# Tuning a nanobody against a Roadblock/LAMTOR2 domain

The target is a Roadblock/LAMTOR2 domain-containing protein from Parachela, possibly just one domain of it, and the binder is a nanobody.

Target sequence: MAEELKRSIQEVMKATPGVRGVVIGDRDGVPILRVHDETVPETAFRPGFLSSVGFATDQASKLGHGKARHIISIHERHQMIHFQMDPLILTVIADADANTGILLSLDKELSDVMEAVRIAVQ

Starting nanobody: QVQLVESGGGLVQAGGSLRLSCAASGFTFSNYAMHWYRQAPGKEREWVAAIEARSGKAHYADSVKGRFTISRDNAKNTVYLQMNSLKPEDTAVYYCNVLILEGGEIVDDYWGQGTQVTVSA

Predicted structure:
């Protein structure tokens, strides 16, 4: 029941308008920790989708602009930001109209959580 | 059942040292990273240090780097925090923690009851 880590994530979500979910996964897209409300589709947790994000990040890094730091996808109902935090991927799921600029700070806001997870899986 | 028991806290003057211990039981200790956290009065619990299961590599919060050393003894199922050059800002209840994984997912977290460290000016 990893309640202290989940509580830390929930506090960041409450402080950030429009955030509906946070998923931390490994390089293969397997979810390690997730906190979300009922509006997040179950497909957001599929390992095949999450592993595709890693591949997309690798391909984007070959475009001559340096290493890609994150991928943003904006859809009809949601937007998602996938932060590459090797060996982890931090995925933030938010309302489509949430402020993307504010969402881009969440890797820093969750850095202590991400470090705890990174060490736990080593 | 998983149990974590911290010891070694106390009152110490600034510049002094303490060594904390955390005795673990109820899981295969050598398979898991171990963490130290602390919570000062009126503040959120903050991460202090961790030691990896396999490599034994240590990790530290910036506020304690160079002053604190985490180590483990797998034969005794015990993790240690050696705290040197203590400052009044280090005053807190110190907790050890383990995250239990199943199938690659974190399924539980366990905490000790904590040990008080008080650093006088």
């Amino acid at each position: 029941m990893a309640e202290e880590l989940k509580r830390s994530i929930q506090e960041v979500m409450k402080a950030t308008p429009g955030v509906r979910g946070v998923v931390i996964g490994d390089r293969d897209g397997v979810p390690i920790l997730r906190v979300h409300d009922e509006t997040v589709p179950e497909t957001a947790f599929r390992p095949g989708f999450l592993s595709s994000v890693g591949f997309a990040t690798d391909q984007a890094s070959k475009l001559g602009h340096g290493k890609a730091r994150h991928i943003i996808s904006i859809h009809e109902r949601h937007q998602m930001i996938h932060f590459q935090m090797d060996p982890l991927i931090l995925t933030v799921i938010a309302d489509a109209d949430a402020n993307t600029g504010i969402l881009l700070s969440l890797d820093k806001e969750l850095s202590d959580v991400m470090e705890a997870v990174r060490i736990a899986v080593q | 059942q998983v149990q974590l028991v911290e010891s070694g806290g106390g009152l110490v003057q600034a510049g002094g040292s303490l060594r904390l211990s955390c005795a673990a039981s109820g899981f295969t200790f050598s398979n898991y990273a171990m963490h130290w956290y602390r919570q000062a009065p009126g503040k959120e619990r903050e991460w202090v240090a961790a030691i990896e299961a396999r490599s034994g590599k240590a990790h530290y919060a910036d506020s304690v780097k160079g002053r604190f050393t985490i180590s483990r003894d797998n034969a005794k199922n015990t993790v240690y925090l050696q705290m040197n050059s203590l400052k009044p800002e280090d005053t807190a209840v110190y907790y050890c923690n383990v995250l239990i994984l199943e199938g690659g997912e974190i399924v539980d977290d366990y905490w000790g009851q904590g040990t008080q460290v008080t650093v006088s000016a």

The site combined three parts of the target: its N-terminus (M1 to L5), a strand carrying I32 and R34, and its C-terminal helix. At the start, the nanobody's CDR3 reached all three, while CDR1 and CDR2 gathered around target I119 on that helix.

Every structure and effect on binding here is a prediction, and nothing was measured. Numbering runs sequentially along each chain, without an antibody scheme. Each trial was compared with the reference, meaning the best design up to that point.

## Trial 1: L99Y/E105M

In CDR3, L99 packed against target L5 and A120, while E105 lay against target I32 and formed a salt bridge with R34. Replacing both gave a predicted gain, and the variant became the reference.

Y99 kept the same partners, M105 only grazed the target, and framework R45 picked up target E4. The larger ring may have filled the space between the target's helices better, though neither substitution was tested alone.

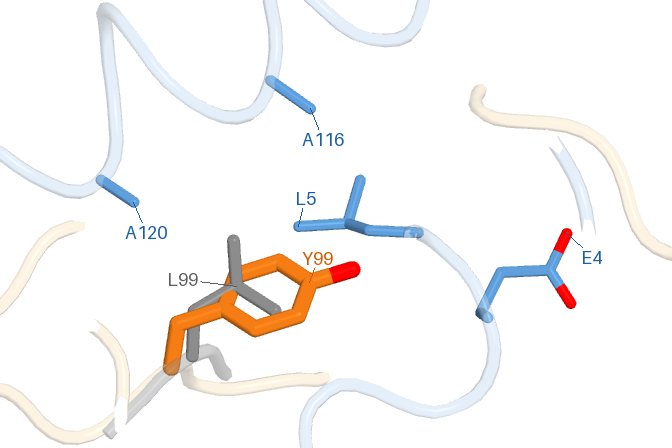
L99Y beside target E4, L5, A116 and A120, with the old side chain gray, the new one orange and target residues blue. The close-ups each come from a single predicted structure, whose polar contacts are dashed; some don't hold up in repeat predictions, and the text doesn't count them.

## Trial 2: Y99Q/I106W

Y99 rested on target L5 and A120. I106, also in CDR3, packed against target I32 and V117 and shared a backbone hydrogen bond with I32. The pair was computed to be strongly unfavorable.

No reliable binding pose emerged. Glutamine may be too polar for its patch, or tryptophan too bulky for its own.

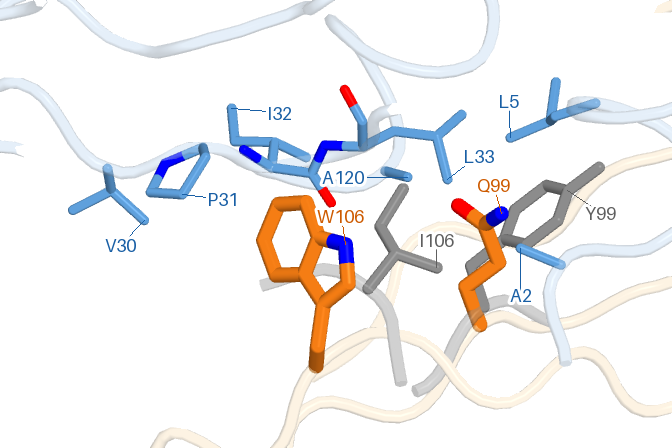
Y99Q/I106W overlaid on the reference pose, near target L5, I32, L33 and A120.

## Trial 3: Y99S/I106V

Here both residues shrank: Y99 over target L5 and A120, and I106 against target I32 and V117. The result was a large predicted loss.

The complex could not be placed with confidence. Both substitutions remove nonpolar surface, so thinner packing is a plausible cause.

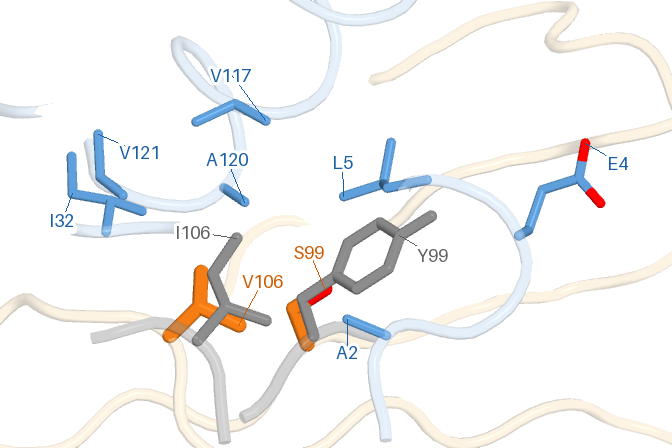
Y99S/I106V overlaid on the reference pose, among target L5, I32, V117 and A120.

## Trial 4: A50F/G104Y

A50 in CDR2 sat against target I119, and G104 in CDR3 brushed target V30 and I32. Putting aromatic rings at both was expected to hurt badly.

The pose became uncertain. A close-packed alanine may leave no room for a ring, and glycine may permit a loop shape that other residues resist.

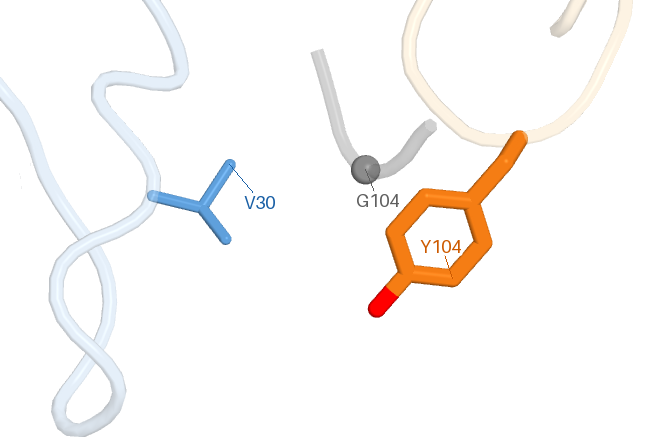
G104Y overlaid on the reference pose, next to target V30.

## Trial 5: I51M/Y99S

I51 in CDR2 had only marginal contact with target I119, whereas Y99 packed on target L5 and A120. This variant was far inferior by the score.

It had no dependable pose. Y99S had now appeared in two large losses, which cast suspicion on serine without clearing its partners.

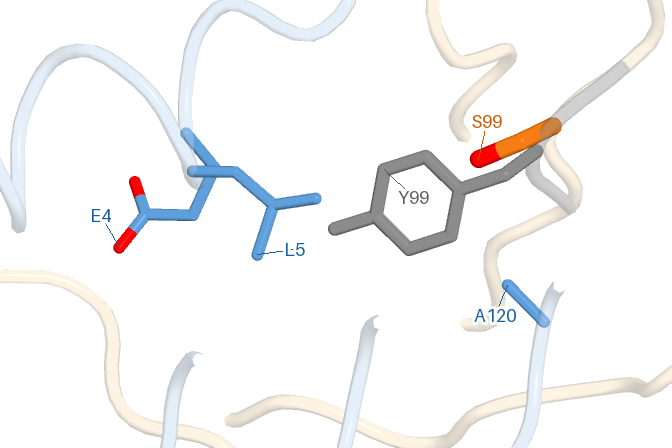
Y99S overlaid on the reference pose, with target E4, L5 and A120.

## Trial 6: K57E/M105E

K57 in CDR2 had no lasting contact with the target, and M105 skimmed target V30, P31 and I32. The change was computed to be favorable, so the reference now differed from the start by K57E/L99Y.

Back at its original position, E105 recovered its packing on target I32 and its salt bridge with R34. E57 found no steady partner. The restored charge pair is the visible explanation, but E57 may also have contributed.

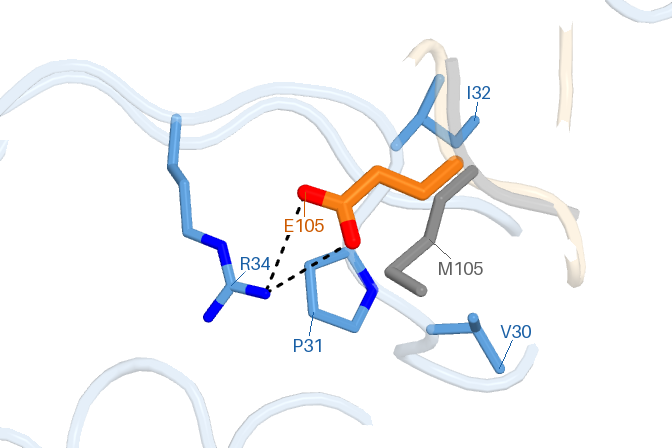
M105E beside target V30, P31, I32 and R34.

## Trial 7: Y99L/E105V

These substitutions replaced Y99, on target L5 and A120, and E105, which contacted target I32 and R34. A large loss was predicted.

No convincing pose remained. The starting design had docked with L99, and trial 1 had managed without the salt bridge, so the trouble may lie in valine's branched shape or in the combination.

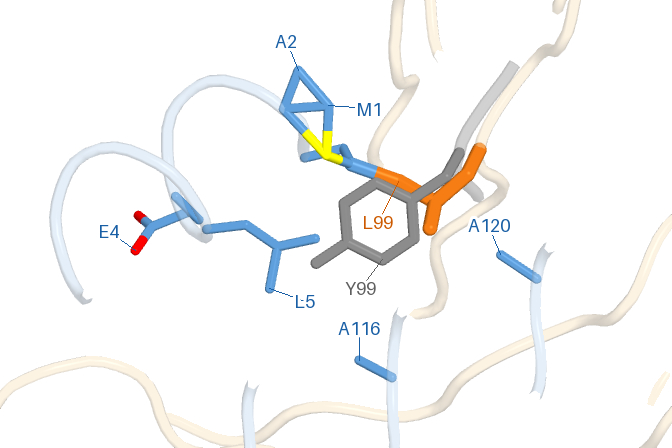
Y99L near target A2, E4, L5, A116 and A120.

## Trial 8: V107I/D109H

In CDR3, V107 lightly touched target M1 and A2. D109 packed on target A2 and hydrogen-bonded to the backbone of A2, E3 and E4. Changing both was expected to hurt considerably.

The docking was no longer trustworthy. Exposed backbone NH groups at the start of a helix welcome a side-chain oxygen, and histidine's ring may be a poor stand-in. V107I could share the blame.

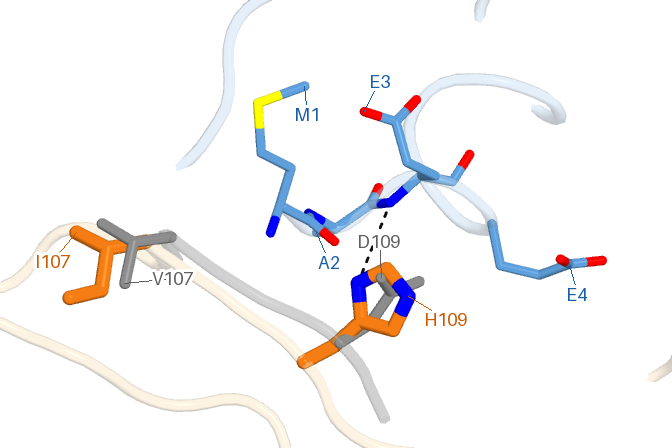
V107I/D109H beside target M1, A2, E3 and E4.

## Trial 9: A50M/G104I

A50 packed against target I119, and G104 just reached target P31 and I32. By the score, enlarging them made a far inferior design.

As in trial 4, there was no clear pose. Aliphatic side chains did no better than rings, suggesting that at least one of these positions needs to stay small.

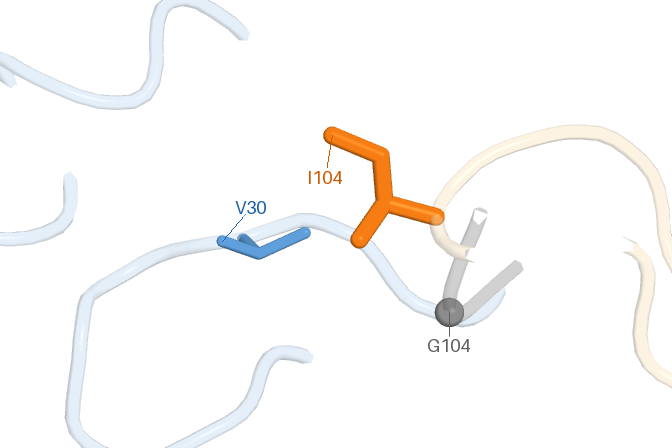
G104I overlaid on the reference pose, beside target V30.

## Trial 10: H59V

H59 in CDR2 hydrogen-bonded to target R118 and packed on I119. Valine brought a predicted gain and was carried into the reference.

V59 kept the packing on target I119 but gave up the hydrogen bond, and E57 now formed a salt bridge with target R118. Binder H35 and W47 left target I119, W47 gained target A116, and binder E52 moved against I119. The smaller side chain probably let this face settle differently on the helix, opening the arginine to E57.

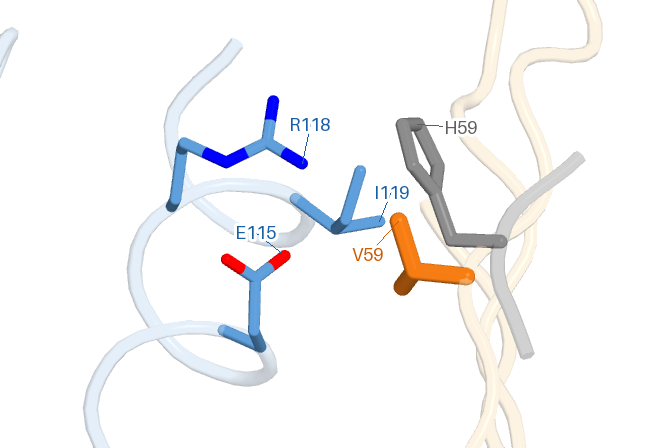
H59V beside target E115, R118 and I119.

## Trial 11: V107T/D109Q

V107 grazed target M1 and A2, while D109 packed on A2 and bonded to the backbone of E3 and E4. Predicted binding was essentially unchanged, and the reference stayed.

T107 made a backbone hydrogen bond with target M1. Q109 preserved both of aspartate's backbone bonds and added packing on target E3, so its amide apparently did the same job.

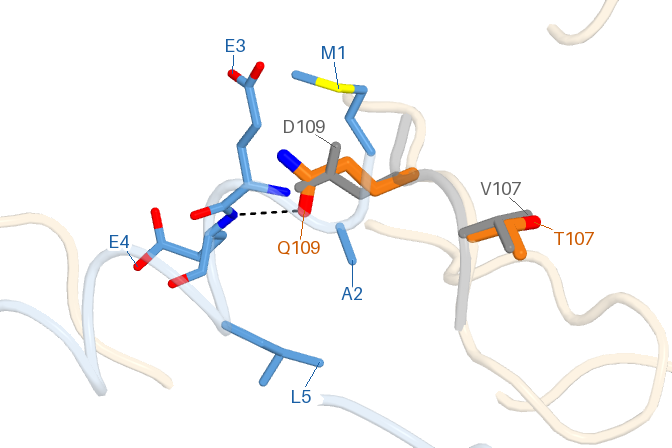
V107T/D109Q with target residues M1 through L5.

## Trial 12: G104V/V107T

Both old residues made only glancing contacts, G104 with target I32 and V107 with target M1 and A2. The pair was computed to be highly unfavorable.

V104 packed on target V30 and T107 stayed peripheral, but E105 lost both target I32 and R34. Since V107T had been tolerated in trial 11, valine at 104 is the likelier culprit, perhaps by reshaping the loop.

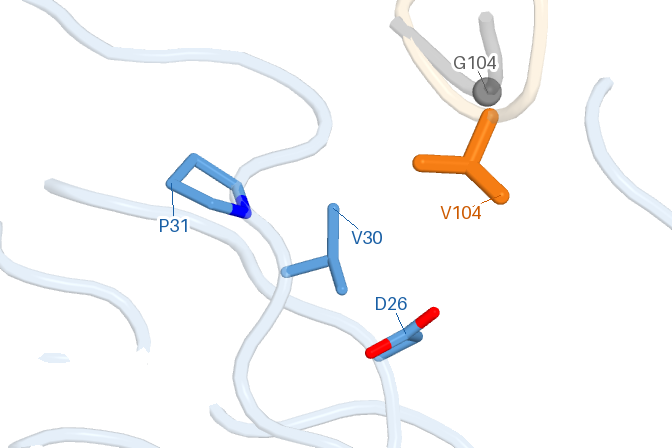
G104V near target D26, V30 and P31.

## Trial 13: R54K/D109Q

R54 in CDR2 had no persistent target contact, and D109 held target A2 and the backbone of E3 and E4. The variant was level with the reference by the score and was not adopted.

K54 also stayed clear of the target. Q109 kept target A2 and the bond to E4. The salt bridge from E105 to target R34 disappeared without an evident cost, so that bridge alone seems not to be decisive.

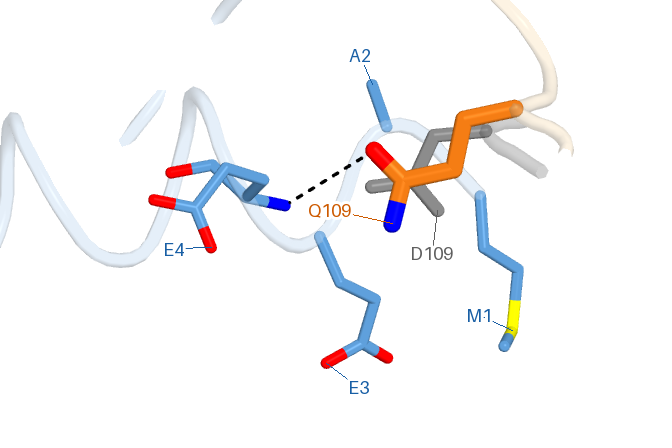
D109Q beside target M1, A2, E3 and E4.

## Trial 14: E57R/V107N

E57 paired with target R118 and packed on I119, while V107 lay loosely by target M1 and A2. These substitutions were expected to hurt severely.

No credible pose was found. Arginine would turn an attraction to target R118 into a repulsion, although asparagine's share is unknown.

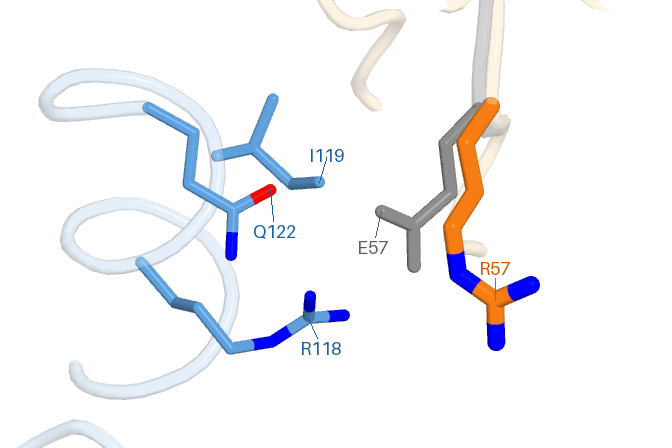
E57R overlaid on the reference pose, near target R118, I119 and Q122.

## Trial 15: D109Q

This trial changed only D109, which touched target A2 and bonded to the backbone of E3 and E4. It was computed to be neutral, leaving the reference in place.

Q109 retained those contacts and also packed on target E3. Accepting hydrogen bonds appears to matter more here than carrying a negative charge.

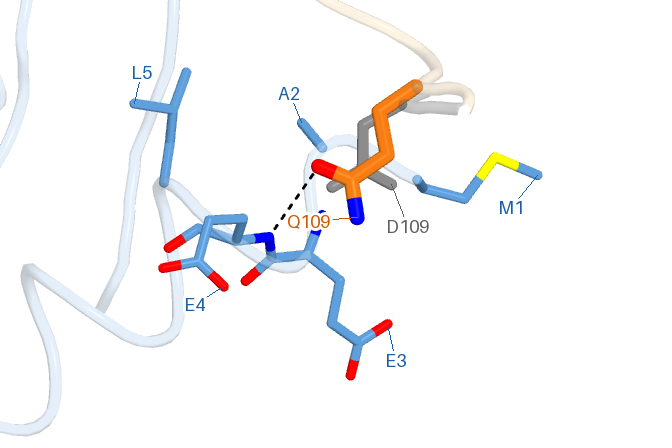
D109Q alongside target residues M1 through L5.

## Trial 16: Y99I

Y99, packed against target L5 and A120, became isoleucine. This single substitution produced a large predicted loss.

I99 touched the same two residues, yet E105 lost target I32 and R34, and I106 lost target V121. Tyrosine may therefore help position the rest of CDR3, a job for which a shorter, β-branched side chain seems poorly shaped.

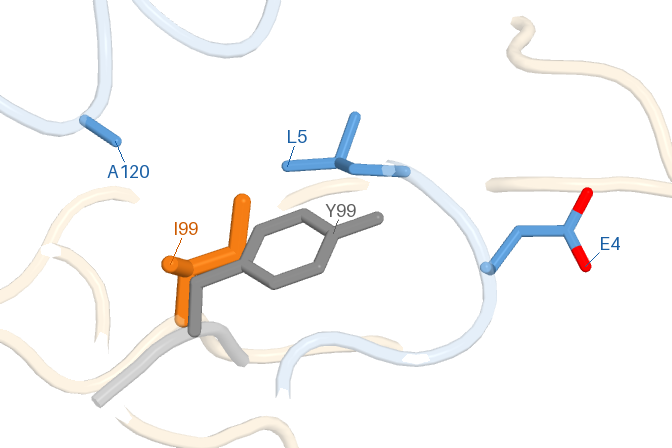
Y99I beside target E4, L5 and A120.

## Trial 17: Y99I/V107T

Isoleucine again replaced Y99 on target L5 and A120, now with threonine for V107 at the fringe of target M1 and A2. The design was far inferior by the score.

Both new residues kept their predecessors' partners, but E105 slipped off target I32, I106 off V121, and D109 off the backbone of E4. Y99I alone could account for the loss, and threonine offered no rescue.

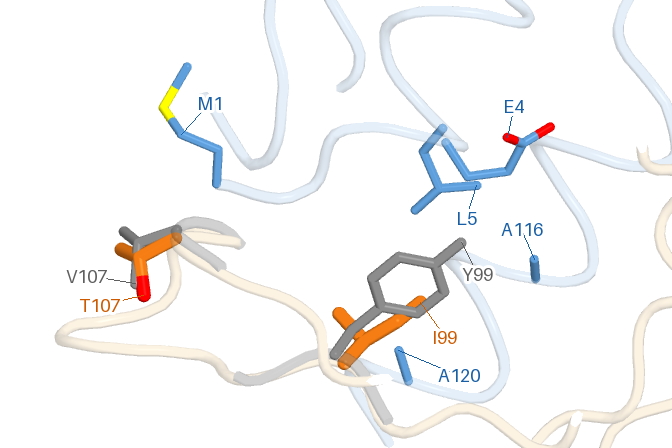
Y99I/V107T near target M1, E4, L5, A116 and A120.

## Trial 18: V59H/E105M

V59 packed on target I119, and E105 engaged target I32 and R34. Returning both to earlier identities was computed to be unfavorable.

H59 hydrogen-bonded to target E115 and R118, while M105 merely brushed target P31 and I32. W47 left target D112 and A116 for I119, largely undoing the shift of trial 10. That reversal and the weaker strand contact probably outweighed the added hydrogen bonds.

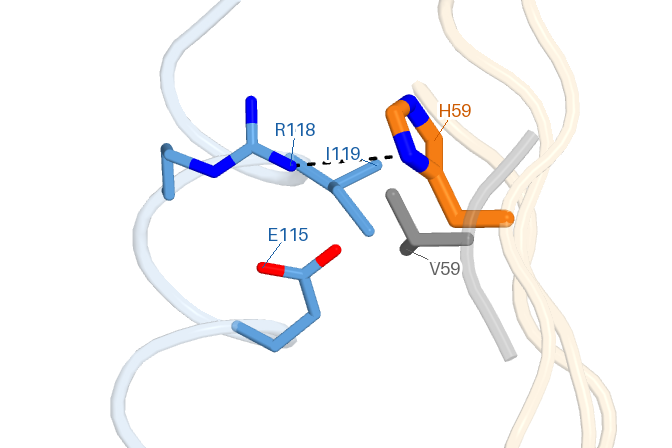
V59H beside target E115, R118 and I119.

## The resulting design

The best design came from trial 10 and carried K57E/H59V/L99Y. It had a confidently modelled interface and was far superior to the start by the score.

Final nanobody: QVQLVESGGGLVQAGGSLRLSCAASGFTFSNYAMHWYRQAPGKEREWVAAIEARSGEAVYADSVKGRFTISRDNAKNTVYLQMNSLKPEDTAVYYCNVYILEGGEIVDDYWGQGTQVTVSA

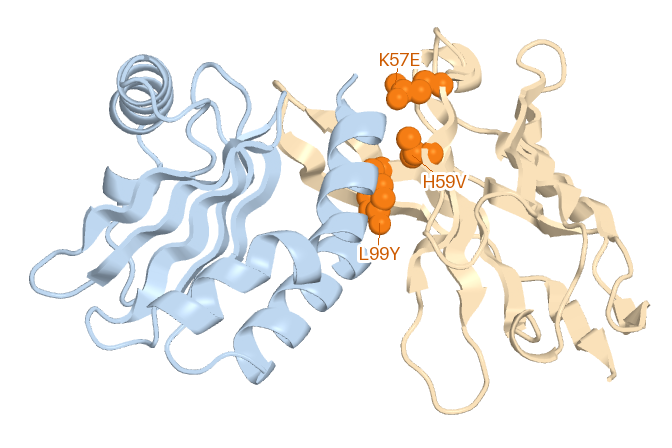
The whole final complex, with the target pale blue, the nanobody pale orange and the side chains that differ from the start as orange spheres.

## What this target wants

Along the target's C-terminal helix, the predictions favor compact nonpolar residues around I119 (binder A33, A50 and V59), with framework W47 on A116 and an acidic residue at 57 facing R118. Valine at 59 was the only gain traced to a single substitution.

In CDR3, they favor tyrosine at 99 over target L5 and A120, and keeping I106, which joins the target's strand at I32 and packs on V117 and V121. Glutamate at 105 suits target R34, though its salt bridge appears dispensable. At 109, either aspartate or glutamine can accept hydrogen bonds from the target's N-terminal backbone.

The clearest thing to avoid is isoleucine at 99. Side chains at 104, bulk at 50, small or polar residues at 99, resizing 106, valine at 105, arginine at 57 and histidine at 109 all accompanied large predicted losses too, but only in paired substitutions, so each remains a suspect rather than an established cause.